Client: The target is a carboxymuconolactone decarboxylase-like domain-containing protein from the Bacteroidota/Chlorobiota group. Its site mixes greasy side chains with several positive charges. What must a binder solve there?

Consultant: Two problems at once: cover the greasy surface with side chains that fit, and answer the arginines and the lysine with negative charge or hydrogen bonds. No laboratory test stands behind any of this; the structures and the effects on binding are all computed by models.

Client: These are the two sequences.
Target: MLRPFLRRALSRTEASLGVPVDYLRYVADHDPAALLKFGLLQPATAHRKVLPPEVYHAARIAATQAADCGTCVQVEVNAARASGVAPEAIRAVLAGEPLSVPEADAVSFARMTAGGEDPTEPRQRLRERFGDRGVVELALAVATAQAYPTIKRALGFATACSRVEVEV
Starting binder, 79 residues: MTLSEILDAILNSEEFQKDFQEAKAKSSGSFSDIFLKVFDKHLEEAFNKIDDFDDEDEEFADEAVEIFNRLSLILLKLD

The predicted pose of the binder on its target:
């Protein structure tokens, strides 16, 4: 009876995200405890107290672009829209167009962090604007944004999604 | 009876606690795996007693997500 519960919860998650979650079904089928423990990542993914949603989601989208194919970026775009981020701002992040200063710094922070560079200058400007708590939120946002594409790729579910067009 | 009430009834029952302690004594596996195996048995027995159950109901889907989250927190404390 546990397996139908997990599969129904994943179907609800899939509907909410707007993308397939077959990689999570694979985990459910082979290690239900691992799936349940992986679900504990969600509170960390959602942790935002001091950052505006535009800054937070710009970092998440940029970190995900650095790590993945279009389905994981689509999840982050959908989450940004659900948080009230304007479509124009989302499109600007995706296309690499000019952004407001705090959003541009968040994108630079995320891309440098994801690429293994120390994001010294954008981190300092973000700290000046949002404090140490804002920097902690950005660090958590980048790390958790990369976790999903990483496990998906490790399990072999990322090979078909490199050509997915992201819709805003 | 909601799925949350079924979960509480199982977890608070003497039968579940006894089965879980016995399974822990017999197994060298992780407590998370043992918990889920014993819980699944009791969950199946509880659902076998429910007449008009519809697992495609939208309320069931919302409750399933809530149960998922509750189980995740329980497993955190076991390991």
């Amino acid at each position: 009876m546990l397996r139908p519960f997990l599969r129904r919860a994943l179907s609800r998650t899939e509907a909410s995200l707007g993308v397939p979650v077959d990689y999570l079904r694979y985990v459910a089928d082979h290690d239900p405890a691992a799936l349940l423990k992986f679900g504990l990542l969600q509170p960390a993914t959602a942790h935002r107290k001091v950052l505006p949603p535009e800054v937070y989601h710009a970092a998440r989208i940029a970190a995900t672009q650095a790590a993945d194919c279009g389905t994981c970026v689509q999840v982050e775009v959908n989450a940004a829209r659900a948080s009230g981020v304007a479509p124009e701002a989302i499109r600007a992040v995706l296309a690499g167009e000019p952004l407001s200063v705090p959003e541009a710094d968040a994108v630079s922070f995320a891309r440098m962090t994801a690429g293994g560079e120390d994001p010294t200058e954008p981190r300092q400007r973000l700290r000046e604007r949002f404090g140490d708590r804002g920097v902690v939120e950005l660090a958590l946002a980048v790390a958790t944004a990369q976790a999903y594409p990483t496990i998906k790729r490790a399990l072999g579910f990322a090979t078909a999604c490199s050509r997915v067009e992201v819709e805003v | 009876m909601t799925l949350s009430e079924i979960l509480d009834a199982i977890l608070n029952s003497e039968e579940f606690q006894k089965d879980f302690q016995e399974a822990k004594a017999k197994s060298s596996g992780s407590f998370s795996d043992i918990f889920l195996k014993v819980f699944d048995k009791h969950l199946e027995e509880a659902f076998n007693k429910i007449d008009d159950f519809d697992d495609e109901d939208e309320e069931f889907a919302d409750e399933a997500v809530e149960i998922f989250n509750r189980l995740s927190l329980i497993l955190l404390k076991l390991d």

Consultant: On the target, M1, L2, F5, A9, A33, L35 and L36 offer greasy surface, while R7, R8, R12 and K37 carry positive charge. The binder meets them mostly with helix 3, helix 4 and the loop between them.

Client: Take F47L with S72R. F47, on binder helix 3, packs against target M1 and F5. S72, on helix 4, hydrogen-bonds to the backbone of L36 and touches L40.

Consultant: That variant is predicted to bind far more weakly, so the start remains the running best. The model settles on no reliable placement, so there are no new contacts to read. Plausibly, leucine fills less space than phenylalanine and arginine adds bulk and positive charge near K37, but the pair can't be split.

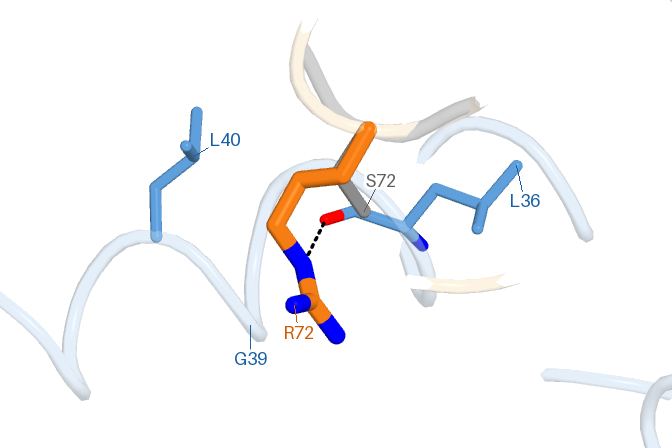
The S72R swap in close-up, with the old side chain in gray, the new one in orange and target residues L36, G39 and L40 in blue. In every panel, a dashed line is a polar contact in that particular model; the description keeps to bonds found in a majority of the models.

Client: Next, D33L with E44W, both on helix 3. D33 sits near target D31, a like charge, and E44 only grazes M1.

Consultant: The variant is predicted to bind far more weakly, and the running best stands. Again no dependable pose emerges. Removing a like-charge clash might be expected to help, so the contacts don't explain the loss, and neither swap can be blamed alone.

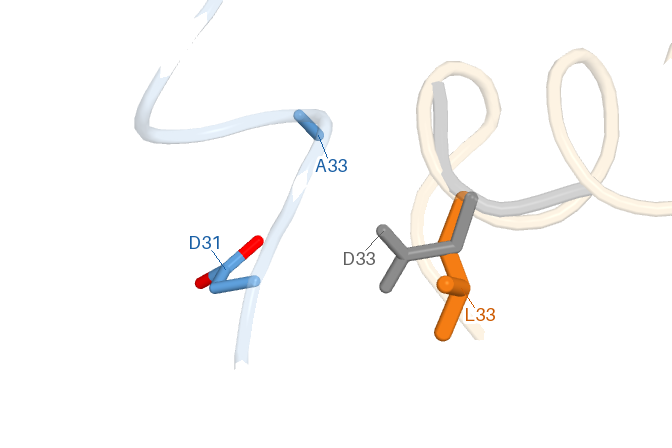
The D33L swap in close-up, with target residues D31 and A33.

Client: What about S32D with A61K? S32, on helix 3, lies at the edge of A33 and K37; A61, on helix 4, packs against R8.

Consultant: This one is predicted to bind about as tightly as the running best, and it isn't carried forward. D32 forms a salt bridge with K37 and touches A33, K61 still lies against R8, and binder E56 gains a salt bridge with R8. Perhaps the new attractions are offset by placing a lysine beside an arginine.

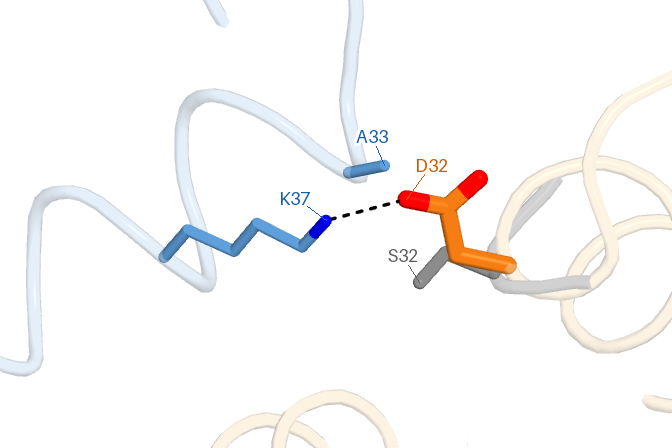
The S32D swap in close-up, with target residues A33 and K37.

Client: Now a single swap, L71I, on helix 4. L71 packs against target L36.

Consultant: It is predicted to bind far more weakly, so L71 stays. The model gives no trustworthy pose. Leucine and isoleucine are similarly greasy and similar in size, so side-chain shape probably matters here.

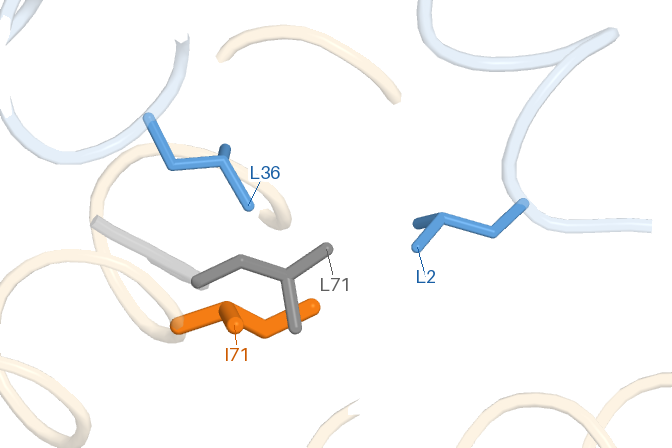
The L71I swap in close-up, with target residues L2 and L36.

Client: Then D55E with L76A. D55, in the loop before helix 4, uses its backbone to hydrogen-bond to R8. L76, late in helix 4, packs against L40.

Consultant: This variant is predicted to bind more tightly and becomes the running best. E55 keeps the backbone bond to R8, while A76 just grazes L40. The contacts show no clear source for the gain, and the two swaps can't be separated.

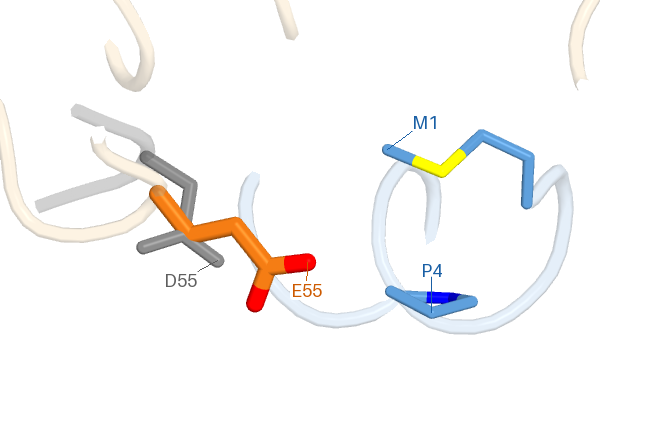
The D55E swap in close-up, with target residues M1 and P4.

Client: On top of that, D57S. D57 is in the same loop, and its backbone also hydrogen-bonds to R8.

Consultant: D57S is predicted to bind more tightly, and it is carried forward. S57 keeps the bond, as a backbone contact can survive a change of side chain. Binder F60 also gains packing on P4, which may contribute.

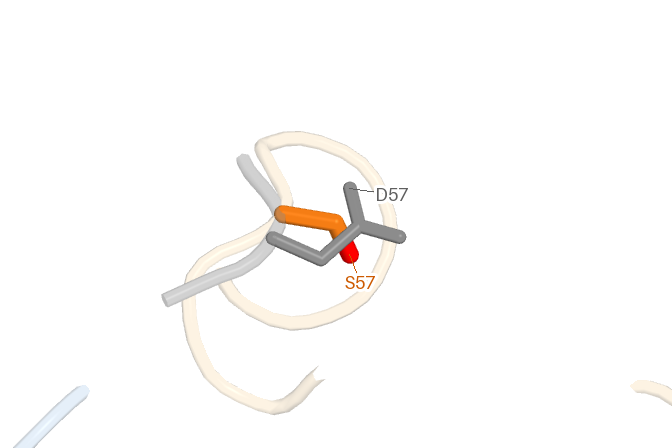
The D57S swap in close-up, with no target residue near enough to be drawn.

Client: E58D with A64S, both on helix 4? E58 forms salt bridges with R8 and R12; A64 packs against F5, R8 and A9.

Consultant: Together they are predicted to bind more tightly, giving a new running best. D58 gives up R8 but keeps its salt bridge with R12 and adds a backbone hydrogen bond to it. S64 holds all three of its contacts. Elsewhere, E55 gains a salt bridge with R7 and L71 reaches F5, while L3, L43 and F47 let go of F5. Serine is small enough to replace alanine without crowding, but the credit belongs to the pair.

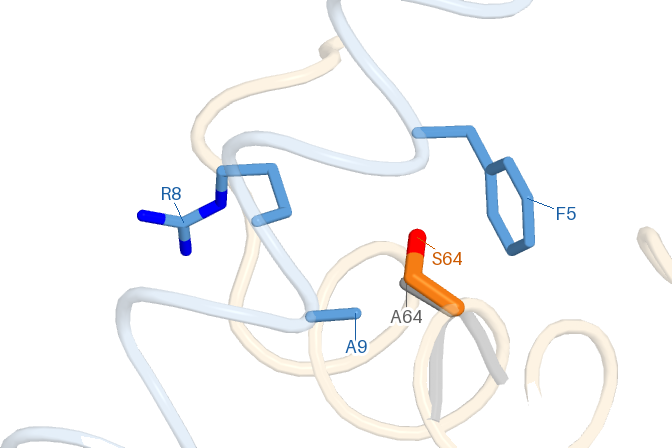
The A64S swap in close-up, with target residues F5, R8 and A9.

Client: F68W with L73I, also on helix 4. F68 packs against L6, A9, L35 and L36, whereas L73 only brushes L40.

Consultant: That variant is predicted to bind more weakly, so F68 and L73 stay. W68 actually gains contacts with L10 and G39 and hydrogen bonds to the backbone of L35 and L36, but loses L6. I73 still only brushes L40. Meanwhile S72 loses its bond to L36 and S64 its packing on R8. The larger tryptophan may disturb its neighbours, though L73I could share the blame.

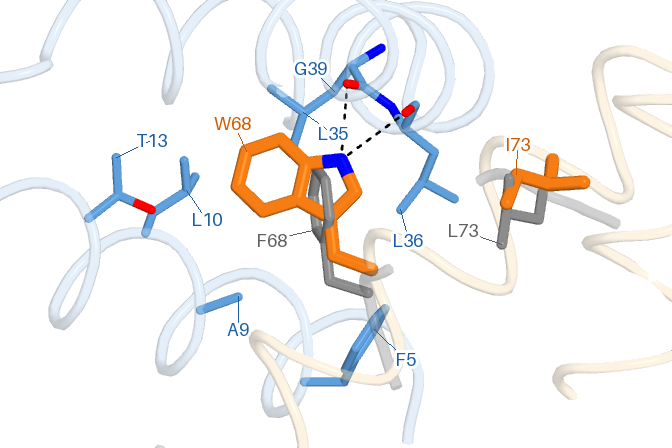
The F68W and L73I swaps in close-up, with target residues F5, A9, L10, T13, L35, L36 and G39.

Client: Consider E55D with F68V. E55 now touches P4, pairs with R7 and bonds to R8 through its backbone; F68 has the contacts just described.

Consultant: The pair is predicted to bind more weakly and is dropped. D55 is left with only marginal contact to P4, R7 and R8, and V68 keeps A9 and L36 but not L6 or L35. L3, L43 and F47 regain F5, while L71 loses it and S64 loses R8 and A9. The shorter acid may reach R7 less well, but the smaller side chain at 68 changes too.

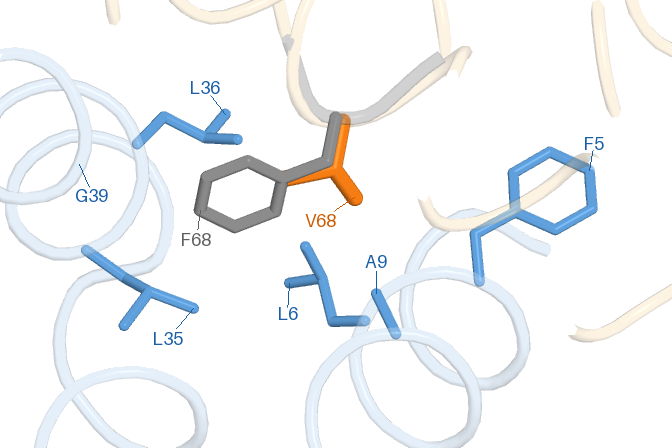
The F68V swap, made together with E55D, in close-up with target residues F5, L6, A9, L35, L36 and G39.

Client: And F68V alone, from the same running best?

Consultant: Alone, it is predicted to bind about as tightly, and F68 is kept. V68 again holds only A9 and L36, and L3, L43 and F47 again pick up F5; L36 of the binder loses L2, and S64 loses R8 and A9. Those gains may offset the losses. It also suggests that E55D accounts for much of the previous loss.

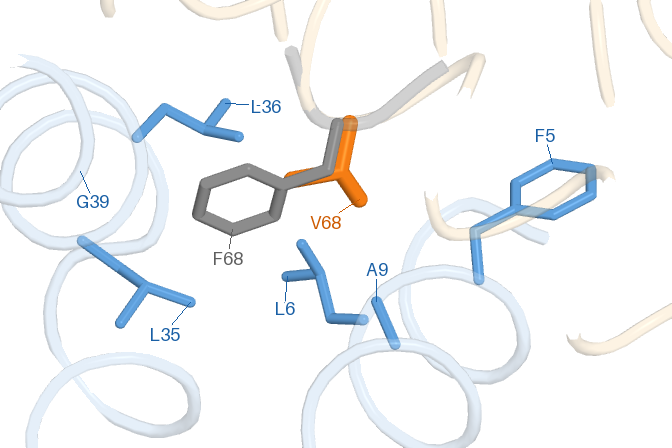
The F68V swap on its own in close-up, with target residues F5, L6, A9, L35, L36 and G39.

Client: D51G with I67L? D51, in the loop, has no steady target contact; I67, on helix 4, packs against F5.

Consultant: The variant is predicted to bind more tightly and becomes the running best. G51 still touches nothing steadily, and L67 still packs on F5. The contacts therefore don't explain the gain or show which swap supplies it.

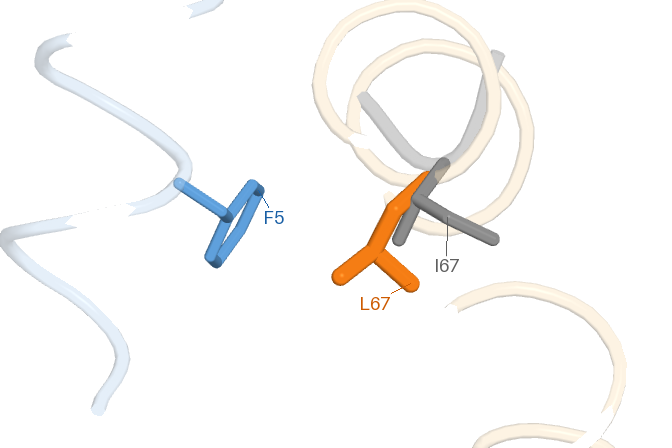
The I67L swap in close-up, with target residue F5.

Client: E44D with V65A. E44 grazes M1 from helix 3; V65, on helix 4, packs against A9 and R12.

Consultant: That is predicted to bind more weakly, so neither swap is kept. D44 gains a hydrogen bond to the backbone of M1, but A65 only grazes A9, and D58 loses its salt bridge with R12. Alanine's smaller side chain probably covers too little here, though the pair leaves some doubt.

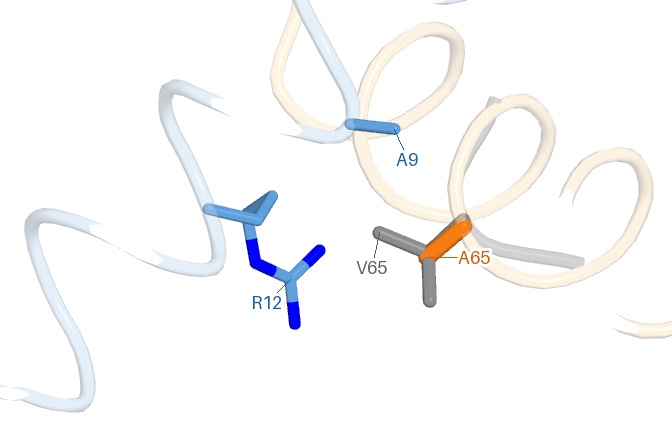
The V65A swap in close-up, with target residues A9 and R12.

Client: E66K, on helix 4, is another single swap. E66 has no steady contact with the target.

Consultant: It is predicted to bind more tightly and is carried forward. K66 makes no steady contact either. L3 and L7 gain F5 and L43 gains L2, while V65 loses A9 and L71 loses F5. Any benefit must be indirect, and the contacts don't show its cause.

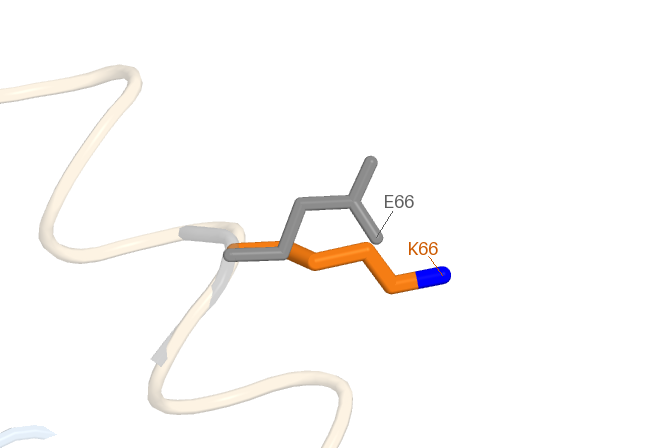
The E66K swap in close-up, with no target residue near enough to be drawn.

Client: L43E puts a charge on helix 3, where L43 packs against M1, L2 and F5.

Consultant: It is predicted to bind far more weakly, so L43 remains. E43 touches M1 and hydrogen-bonds to the backbone of L2, but loses F5. S64 also loses its bond to the backbone of F5, though V65 regains A9. A charged side chain likely pays too much to sit among greasy ones.

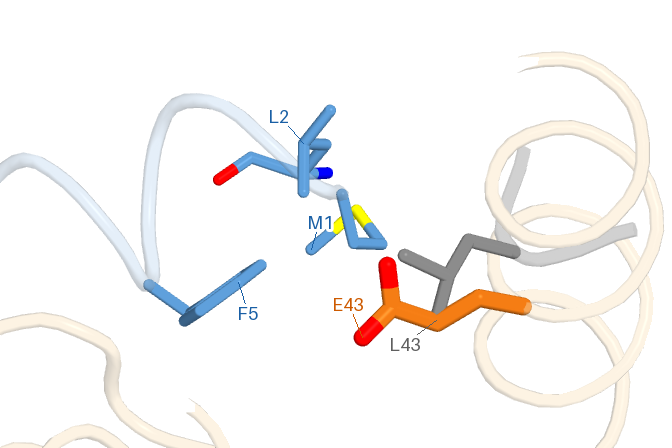
The L43E swap in close-up, with target residues M1, L2 and F5.

Client: S32N with L67N? S32 hydrogen-bonds to K37, and L67 packs against F5.

Consultant: The variant is predicted to bind more weakly and goes no further. N32 keeps the bond to K37 and N67 still lies on F5. A61 gains R8, V65 gains A9 and L71 gains F5, but L7 loses F5 and L43 loses both L2 and F5. A polar side chain against F5 is a likely cost, though the swaps aren't separated.

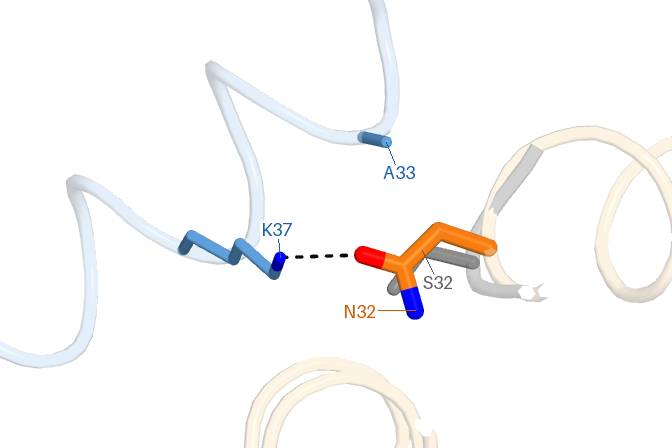
The S32N swap in close-up, with target residues A33 and K37.

Client: Then L43F, which keeps position 43 greasy but makes it larger and aromatic.

Consultant: It is predicted to bind more weakly, and L43 stays. F43 holds F5 but loses M1 and L2. L7 loses F5, E56 its backbone bond to R8, and A61 its contact with R12, while V65 gains A9. The bulkier ring probably fits this spot less well.

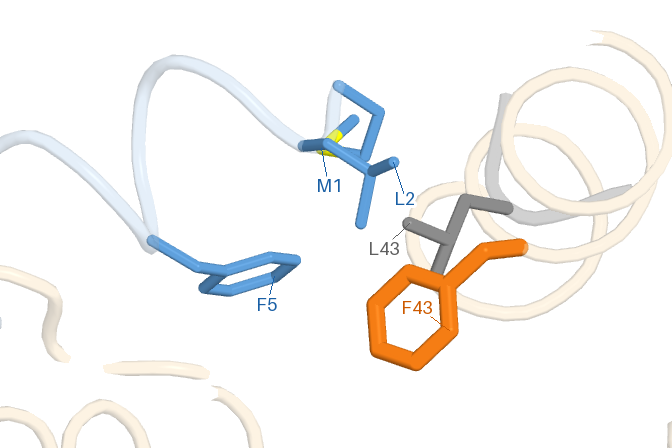
The L43F swap in close-up, with target residues M1, L2 and F5.

Client: Which design comes out on top overall?

Consultant: The one reached with E66K. It carries D51G, D55E, D57S, E58D, A64S, I67L, E66K and L76A, and is predicted to bind far more tightly than the start.
Final binder: MTLSEILDAILNSEEFQKDFQEAKAKSSGSFSDIFLKVFDKHLEEAFNKIGDFDEESDEFADESVKLFNRLSLILAKLD

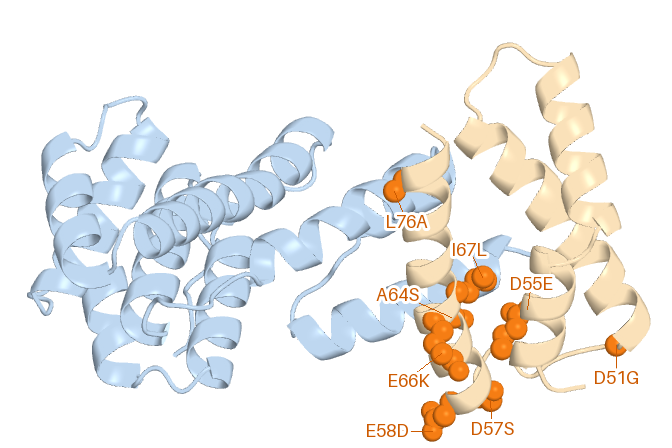
The whole final complex, with the target in pale blue, the binder in pale orange and the side chains that differ from the start as orange spheres.

Client: So what does this target want from a binder?

Consultant: The predictions favor a greasy core of well-fitted side chains. L43 is the clearest case: both a charge and a larger ring are expected to weaken binding. L71 tolerates not even isoleucine. Position 68 accepts phenylalanine or valine about equally, while tryptophan looks unfavorable in its one pairing. Leucine at 67 and valine at 65 look preferable to asparagine and alanine, with the doubt that paired swaps leave.

Around that core, the arginines favor acids: D58 and D62 both pair with R12, though D62 is never varied. In the loop, E55 looks better than aspartate, and the backbones of 55, 56 and 57 hold R8, which leaves room for serine at 57. At K37, serine at 32 suffices; an aspartate there, tested beside A61K, brings no predicted gain.

Avoid charge in the greasy core, and don't judge a swap by its contact list alone: W68 adds contacts in a variant predicted to be weaker, while K66 touches nothing steadily and is still predicted to help.